A methionine sits in the middle of this site, on a β-strand with a helix running alongside. The target is a LuxR family transcriptional regulator from Variovorax boronicumulans, and the binder is a 76-residue minibinder.

Target sequence: MNEWTHDVLGRLNQASEPSEVLAQLSVASRHLGFEHCAYGLRTLVPFTRQKTLMFSTYDERWNRRYIDAGYLQVDPTVAHGVHSGTPVVWDNEVFRNAPQMWDEARSFGLRVGWAQSVFEPDARVGMLTLARSGEPLTAAEMLAKDLLLQWLVHTAHRAFCRLLGGSPLEGIEPLSERQVEVLRWTGDGKTSDAIASILGISKPTVEFHLQNAMARLGVPTKSSAAAFASRLGLLN

Starting binder sequence: MERPLTLEEARALLEESDFDAFPYFPDPPLSPDLARLVQPDDGSGYFLRWDVKNDDGTVVFTVFVEVDPAALRRLR

Co-folded model of the target and the binder:
Amino acid sequence: MNEWTHDVLGRLNQASEPSEVLAQLSVASRHLGFEHCAYGLRTLVPFTRQKTLMFSTYDERWNRRYIDAGYLQVDPTVAHGVHSGTPVVWDNEVFRNAPQMWDEARSFGLRVGWAQSVFEPDARVGMLTLARSGEPLTAAEMLAKDLLLQWLVHTAHRAFCRLLGGSPLEGIEPLSERQVEVLRWTGDGKTSDAIASILGISKPTVEFHLQNAMARLGVPTKSSAAAFASRLGLLN
Amino acid sequence: MERPLTLEEARALLEESDFDAFPYFPDPPLSPDLARLVQPDDGSGYFLRWDVKNDDGTVVFTVFVEVDPAALRRLR
Repeated sequence: MNEWTHDVLGRLNQASEPSEVLAQLSVASRHLGFEHCAYGLRTLVPFTRQKTLMFSTYDERWNRRYIDAGYLQVDPTVAHGVHSGTPVVWDNEVFRNAPQMWDEARSFGLRVGWAQSVFEPDARVGMLTLARSGEPLTAAEMLAKDLLLQWLVHTAHRAFCRLLGGSPLEGIEPLSERQVEVLRWTGDGKTSDAIASILGISKPTVEFHLQNAMARLGVPTKSSAAAFASRLGLLN
Repeated sequence: MERPLTLEEARALLEESDFDAFPYFPDPPLSPDLARLVQPDDGSGYFLRWDVKNDDGTVVFTVFVEVDPAALRRLR
């Protein structure tokens, strides 16, 4: 029985700004035995211009150091979390390739931690991190808390996504059915000639749909249009 | 690098950002010196940072939003 989960869920559902979500995340984190929490939201497209927003309750000097030192680019929990929703428990192996970051984080009391990501079909990923300075996170504790951790990461992520926006789909005109069809075949490696034969239309008509799809997506080539549309979940 | 931002500058950066993070500015009378424009040492981009404080001035959390500083030129 978790009366606090009912209250947290109710407050998250009613939250009108991200600070309210973070406050409830902090309450939930303490119930789960953690002293700090952080949440990041990242857009995954365009591939070379991904953007990140982060909230954290960490010491403000660590927050400044993290950004100034460029640790966002080398943080192995972020590297894992942008392609996998499986949880990470912090340890020396996880941070093998970022030992200076690991040493510095621990000096600010971030010694024990857990992180997990949630993915949106529109190429956004959110990551929840919980941290503490005290007791190691044992396999037994992980087993005991897994259900609540899974509930928390998804519930908090949903609330943040509702309030933070940042969808790469914002401002993009919907693709037509024909544009989607042509892009699906393009993504499968078919030439415009082959697509024309498959769809029973002329090659110039295929190229017209590709050019219009490229324009709607704001990308310069048919291959980038197929990749971008696929990453945004538009070709499913 | 890091420099302070006026409230008008911070709002302009947030309005041009991809995220709807602008809803949180601390209530008055807090925070005359909260918002900063930050560039990491590796030059990888720009962030707006602000610290949210409670009544005794203790920072309770920090927000970073990746921003495009070109928005500041449009304030002229």

That methionine is the target's M54. The binder's fourth strand pairs with the target's strand through backbone hydrogen bonds to T52, M54 and S56. All structures and outcomes here are computed from models of the interface rather than measured. Each mutant is built on, and compared with, the baseline, meaning the best design so far.

## Mutant 1: position 19

The binder is changed by F19→L, and the predicted result is impaired binding. The phenylalanine, in a binder loop, lies against the target's L41, T43, K51, T52, L53 and G166. Leucine only grazes L53 and G166, and the binder's D18 loses its backbone hydrogen bond to the latter. Leucine is hydrophobic too, but it appears to lack the ring's reach.

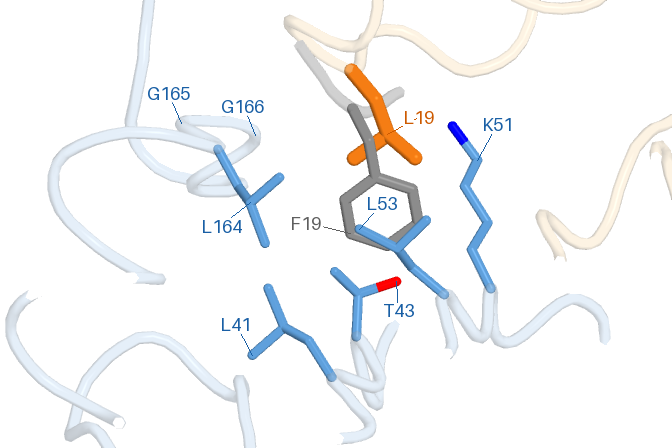
F19→L near the target's L41, T43, K51, L53 and G166, with the old side chain gray, the new one orange and target residues blue. Here and below, any dashes link polar atoms that lie close in one sampled model; the discussion ignores those that don't recur across predictions.

## Mutant 2: position 64

Once F64→M is in the sequence, predicted affinity is higher. Both side chains, on the fourth strand, touch the target's M54, N63 and I67, and the backbone bond to M54 persists. The contacts alone do not explain the gain, though flexible methionine may settle between the target's strand and helix more easily than a rigid ring. M64 joins the baseline.

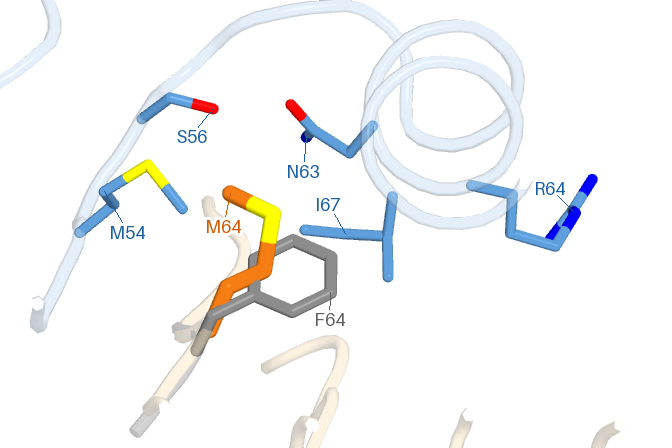
F64→M beside the target's M54, N63 and I67.

## Mutant 3: position 17

Given S17→T, modelled binding drops. The serine, in the binder's first helix, brushes the target's K51, whereas threonine has no stable contact. The pose shifts: the binder's F19 leaves the target's L41 for P46, P168 and F228, and the D18 backbone bond is lost. The extra methyl group may matter through this repositioning.

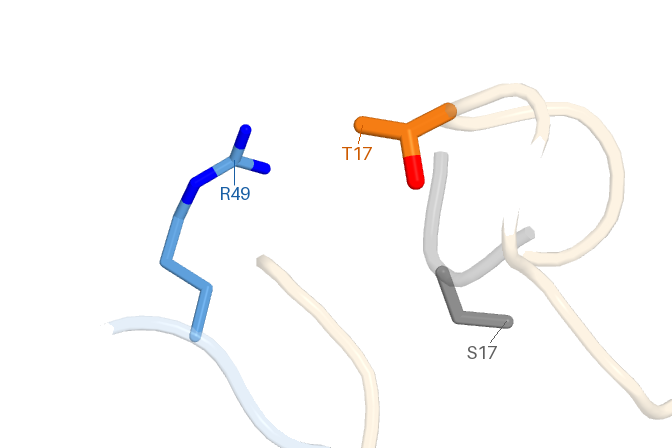
S17→T near the target's R49, with the old binder superimposed on the new pose.

## Mutant 4: positions 2, 18, 19 and 47

The binder takes E2→I + D18→I + F19→M + F47→H, and severe impairment is predicted. No reliable complex emerges, so the new contacts are unknown. The mutant removes two acidic side chains and two phenyl rings, including F47, which covers the target's I67 and L72 from the third strand. No single mutation can be blamed.

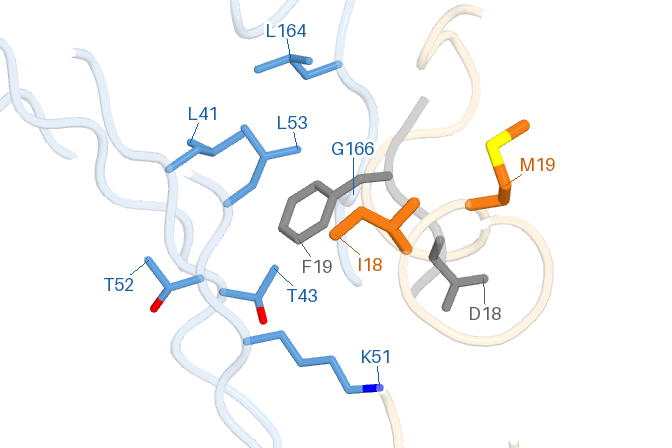
F19→M and D18→I superimposed on the earlier pose, near the target's K51, L53 and G166.

## Mutant 5: positions 19, 21 and 65

With F19→V + A21→V + V65→Y, expected affinity is much lower. Positions 21 and 65 touch the target's L53 both before and after growing larger. V19 only skims the surface that phenylalanine covers, and the D18 backbone bond goes again. This resembles the leucine mutant, although crowding around L53 could also contribute.

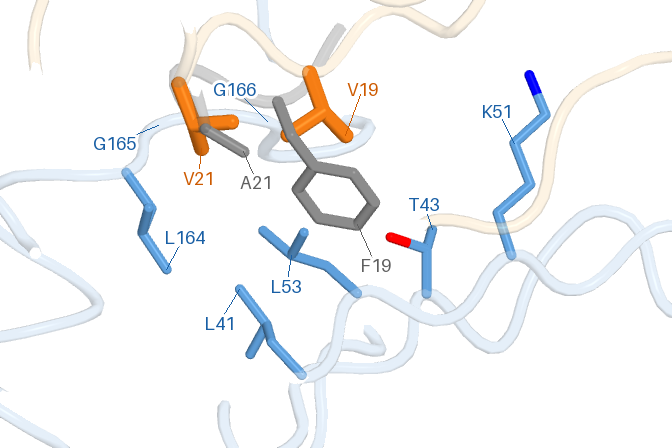
F19→V and A21→V near the target's K51, L53 and L164.

## Mutant 6: positions 23, 51, 61 and 65

Given P23→L + D51→N + F61→Y + V65→A, predicted binding rises. Where the loop proline has no lasting contact, leucine reaches the target's hydrophobic L53 and F55. N51, on the third strand, hydrogen-bonds to the target's E60, replacing an acid near an acid with a neutral donor. Y61 keeps the ring's contacts with the target's S19, L22, F55 and T57, while A65 draws back from L53.

The binder's D27 also gains a backbone hydrogen bond with the target's E17, while its F19 loses the target's L41 and T43. The credit cannot be divided, and all four mutations enter the baseline.

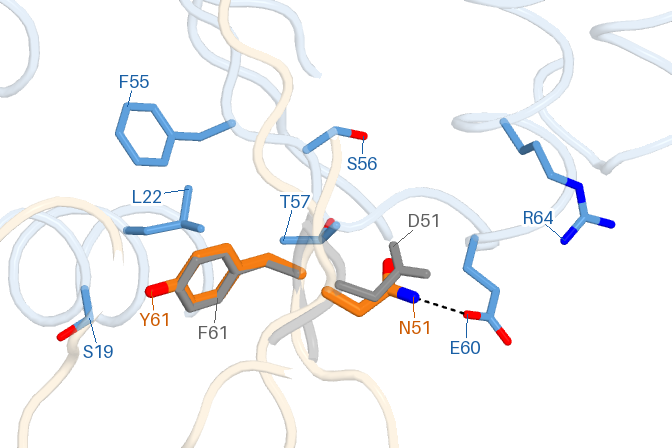
F61→Y and D51→N with the target's S19, L22, F55, T57 and E60.

## Mutant 7: positions 19, 49, 63 and 64

The mutations are F19→H + R49→K + V63→L + M64→L, and the models predict heavy impairment. H19 and K49 retain only glancing contact with the target's L53 and R64, respectively, and L64 misses the target's N63. The binder's L63 adds the target's L53 to its F55 contact, but the binder's L23 loses both, suggesting competition for one patch.

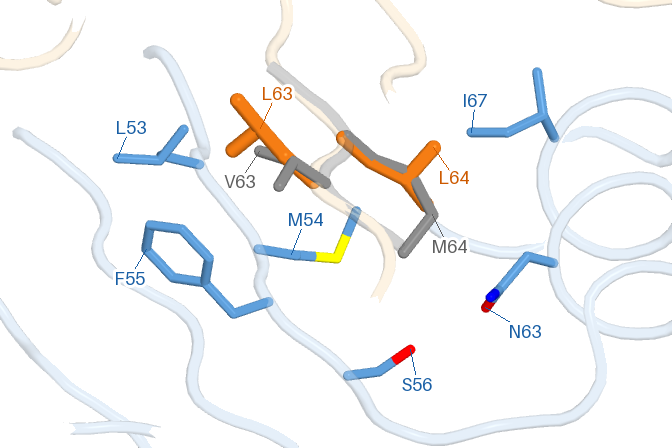
M64→L and V63→L near the target's L53, M54, F55, N63 and I67.

## Mutant 8: position 62

Once T62→A is in place, computed affinity is lower. This fourth-strand threonine rests against the target's N63 and hydrogen-bonds to it. Alanine keeps the backbone bond to the target's S56 but loses both N63 interactions, and the binder's Y61 loses the target's T57. Backbone pairing apparently does only part of the job here.

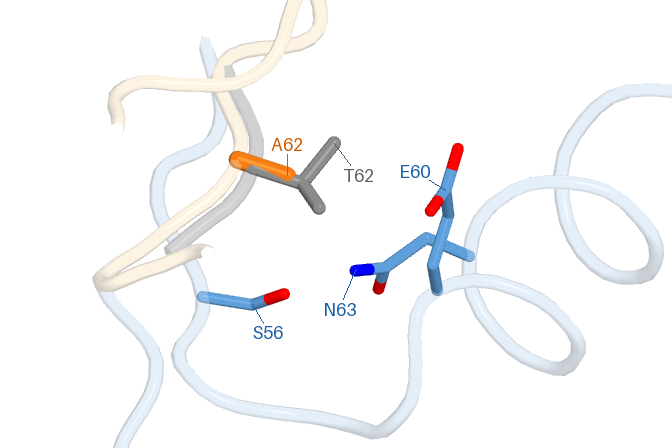
T62→A near the target's S56, E60 and N63.

## Mutant 9: position 62

Given T62→E, predicted binding drops sharply. Glutamate preserves threonine's contacts with the target's S56 and N63, so a hydrogen bond alone is not enough. The longer, charged side chain may be unwelcome near the target's acidic E60, and the binder's Y61 again loses T57. Together with the alanine result, this suggests a preference for a small, neutral, polar residue.

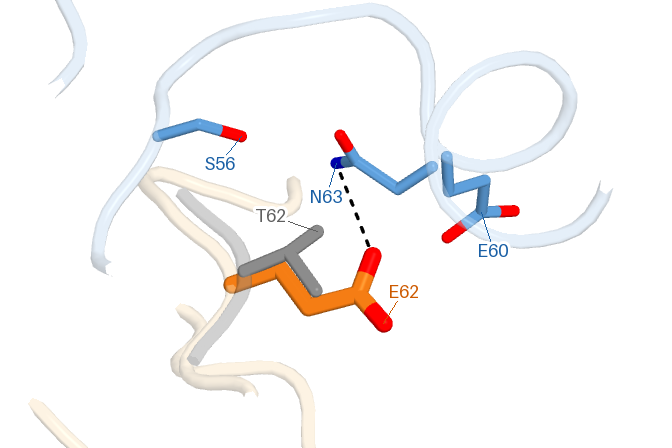
T62→E near the target's S56, E60 and N63.

## Mutant 10: position 63

The binder is changed by V63→W, with a large predicted loss of binding. Valine touches the target's F55, and tryptophan extends to P18 and L53 as well. However, the binder's L23 loses L53 and F55, and its D27 loses the backbone bond with the target's E17. The bulky ring probably displaces that loop, costing more than it adds.

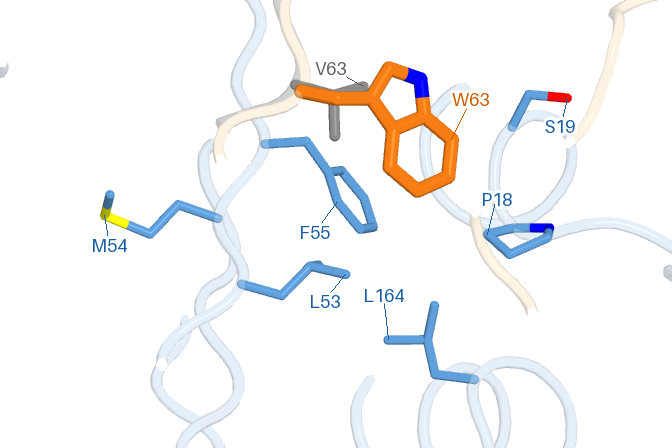
V63→W against the target's P18, L53 and F55.

## Mutant 11: positions 23, 62, 63 and 64

With L23→W + T62→F + V63→G + M64→V, modelled affinity is far lower. W23 fails to keep leucine's hold on the target's L53 and F55, and G63 has no side chain to offer F55. F62 touches the target's N63 without hydrogen-bonding to it, while V64 no longer reaches it. The backbone bonds at 62 and 64 survive, so the combined side-chain losses are the likely cause.

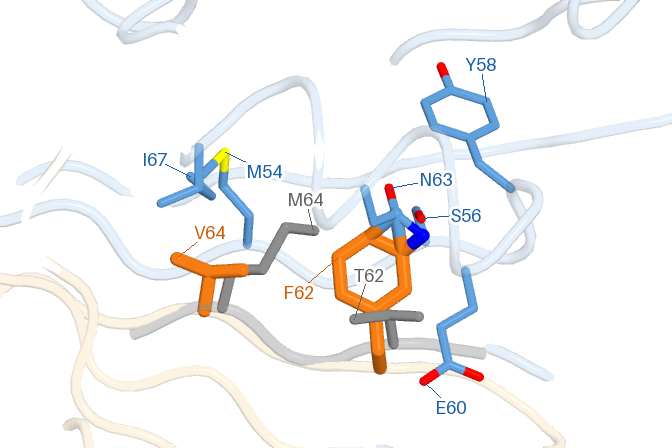
M64→V and T62→F near the target's M54, S56, N63 and I67.

## Mutant 12: position 38

Given V38→F, computed binding drops. Valine, on the binder's second strand, touches the target's I67, and so does phenylalanine. The larger ring finds no new partner, but the contacts do not show why it does worse.

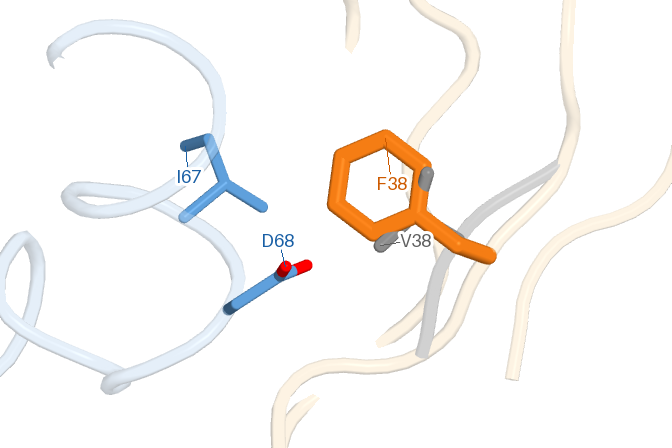
V38→F beside the target's I67 and D68.

## Mutant 13: positions 17, 49, 61 and 66

The binder takes S17→E + R49→W + Y61→M + E66→H, and strong impairment is predicted. The new glutamate forms a salt bridge with the target's R49. W49 trades the target's R64 for E60 and I67, and M61 trades the target's T57 for P18. H66 keeps its backbone pairing with the target's T52 and reaches L72, but loses glutamate's extra hydrogen bond and its packing against K51 and T52. The new contacts do not compensate for the set as a whole.

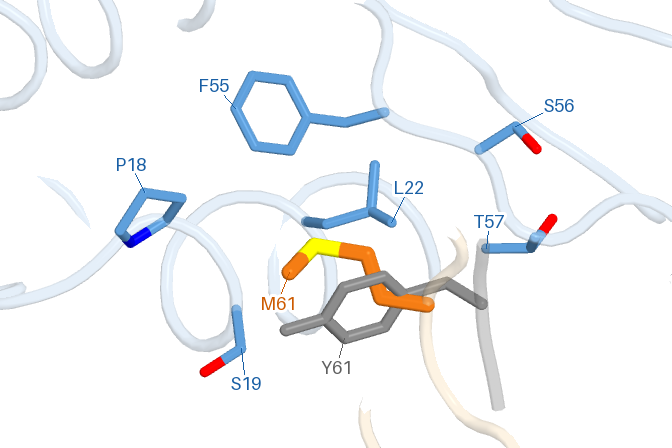
Y61→M among the target's P18, S19, L22, F55 and T57.

## Mutant 14: positions 49, 61 and 64

Once R49→K + Y61→K + M64→Q are in the sequence, expected affinity is much lower. The model cannot place this binder with confidence. Lysine replaces the ring beside the target's L22 and F55, and glutamine replaces the methionine beside M54 and I67. Putting polar groups at two hydrophobic contacts is a plausible cause, though the loss of the arginine against the target's R64 may also matter.

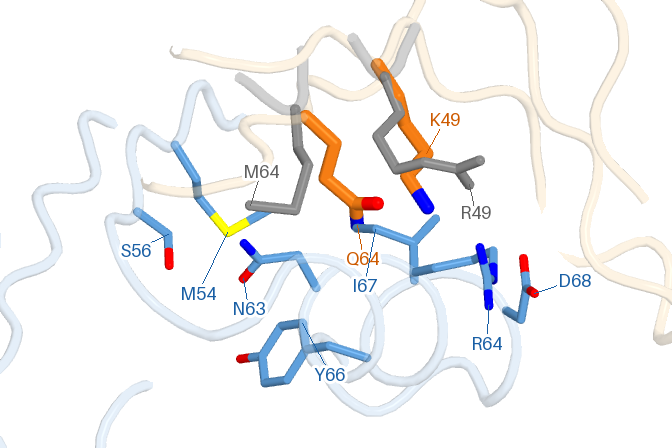
M64→Q and R49→K superimposed on the earlier pose, near the target's M54, N63, R64 and I67.

## Mutant 15: position 28

Given P28→L, predicted binding drops. Neither residue makes steady contact with the target, yet the binder's L23 and D27 lose their packing and backbone bond, respectively, even as its F19 regains the target's L41, T43 and K51. Proline restricts the backbone, so it may hold this loop in a useful shape.

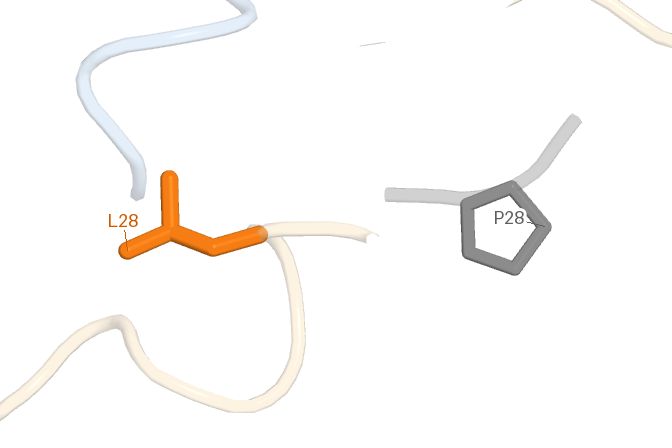
P28→L with the old binder superimposed on the new pose and no target residue close enough to draw.

## Mutant 16: positions 42, 62 and 65

The binder is changed by D42→L + T62→V + A65→N, and the predicted impairment is severe. No trustworthy pose results. In the baseline, D42 only brushes the target's G70 and Q73, and A65 its T52 and L53. Valine has threonine's shape but no hydroxyl for the target's N63, which fits the other results at 62 without isolating the cause.

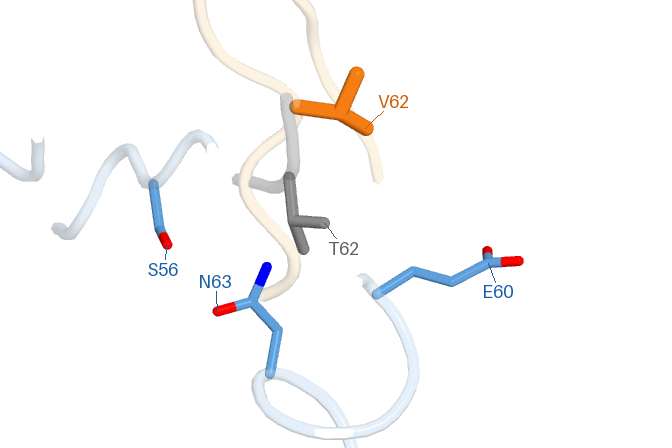
T62→V superimposed on the earlier pose, near the target's S56, E60 and N63.

## Mutant 17: positions 7, 19 and 54

With L7→A + F19→Y + N54→D, predicted affinity is higher. The binder's positions 7, in the first helix, and 54, in a loop, have no persistent target contact before or after. Tyrosine keeps the six-membered ring and its contact with the target's L53. The contacts do not explain the gain, and all three mutations pass into the baseline together.

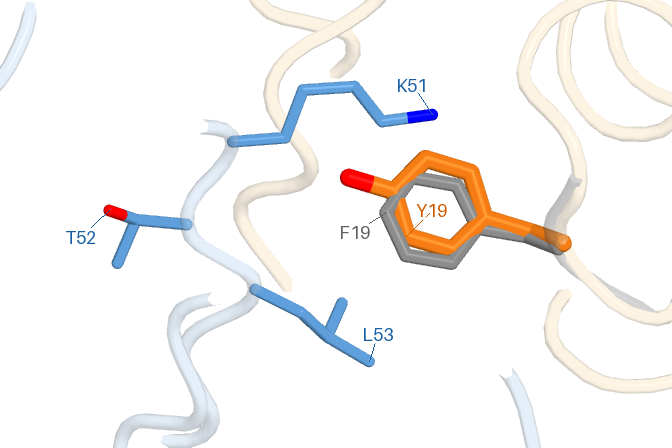
F19→Y beside the target's K51, T52 and L53.

## Mutant 18: positions 2, 47 and 64

Given E2→L + F47→M + M64→Q, modelled binding drops steeply, with no dependable pose. In the baseline, E2 forms a salt bridge with the target's R64, while F47 and M64 both touch the target's M54 and I67. Disturbing the charge pair and this hydrophobic cluster together probably removes too much support.

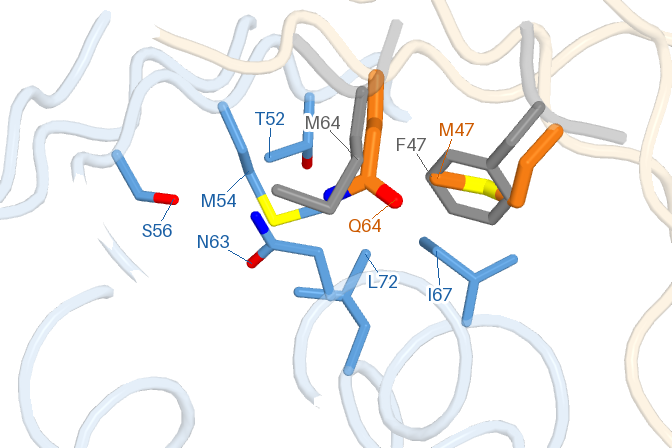
M64→Q and F47→M near the target's M54, N63, I67 and L72.

## What the target favors

The best design is mutant 17, predicted to bind far better than the start and with a confidently modelled interface. It carries L7→A + F19→Y + P23→L + D51→N + N54→D + F61→Y + F64→M + V65→A.

Final binder sequence: MERPLTAEEARALLEESDYDAFLYFPDPPLSPDLARLVQPDDGSGYFLRWNVKDDDGTVVYTVMAEVDPAALRRLR

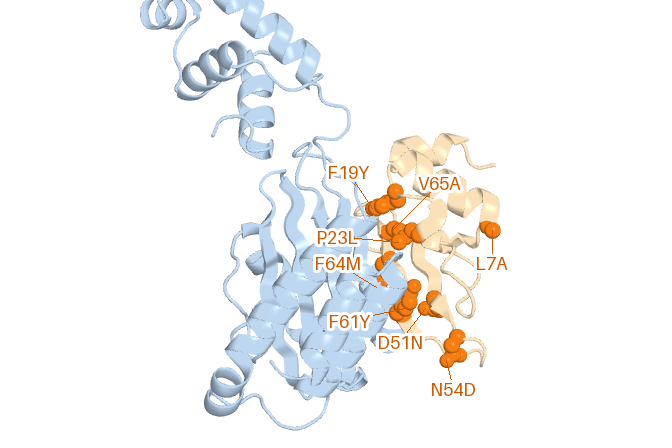
The final complex, with the target pale blue, the binder pale orange and side chains that differ from the start as orange spheres.

The predictions favor a binder strand that pairs with the target's T52, M54 and S56 through positions 66, 64 and 62. Single mutations give the clearest guidance: methionine over phenylalanine at 64, threonine at 62 for the target's N63, and compact valines at 63 and 38 against the target's F55 and I67. They also support proline at 28 and serine at 17.

Position 19 does best with phenylalanine or tyrosine beside the target's L53. With support only from grouped mutations, the models favor leucine at 23 over the target's L53 and F55, an aromatic ring at 61 by its L22, and phenylalanine at 47 over its M54, I67 and L72. Asparagine at 51 and glutamate at 2 supply polar partners for the target's E60 and R64.

The predictions argue against extra bulk at 38 or 63, losing the hydroxyl at 62, and shrinking the ring at 19. They also suggest avoiding polar replacements at 64 and a charge at 61. An added contact is a poor bargain when it pushes a neighboring loop off the target.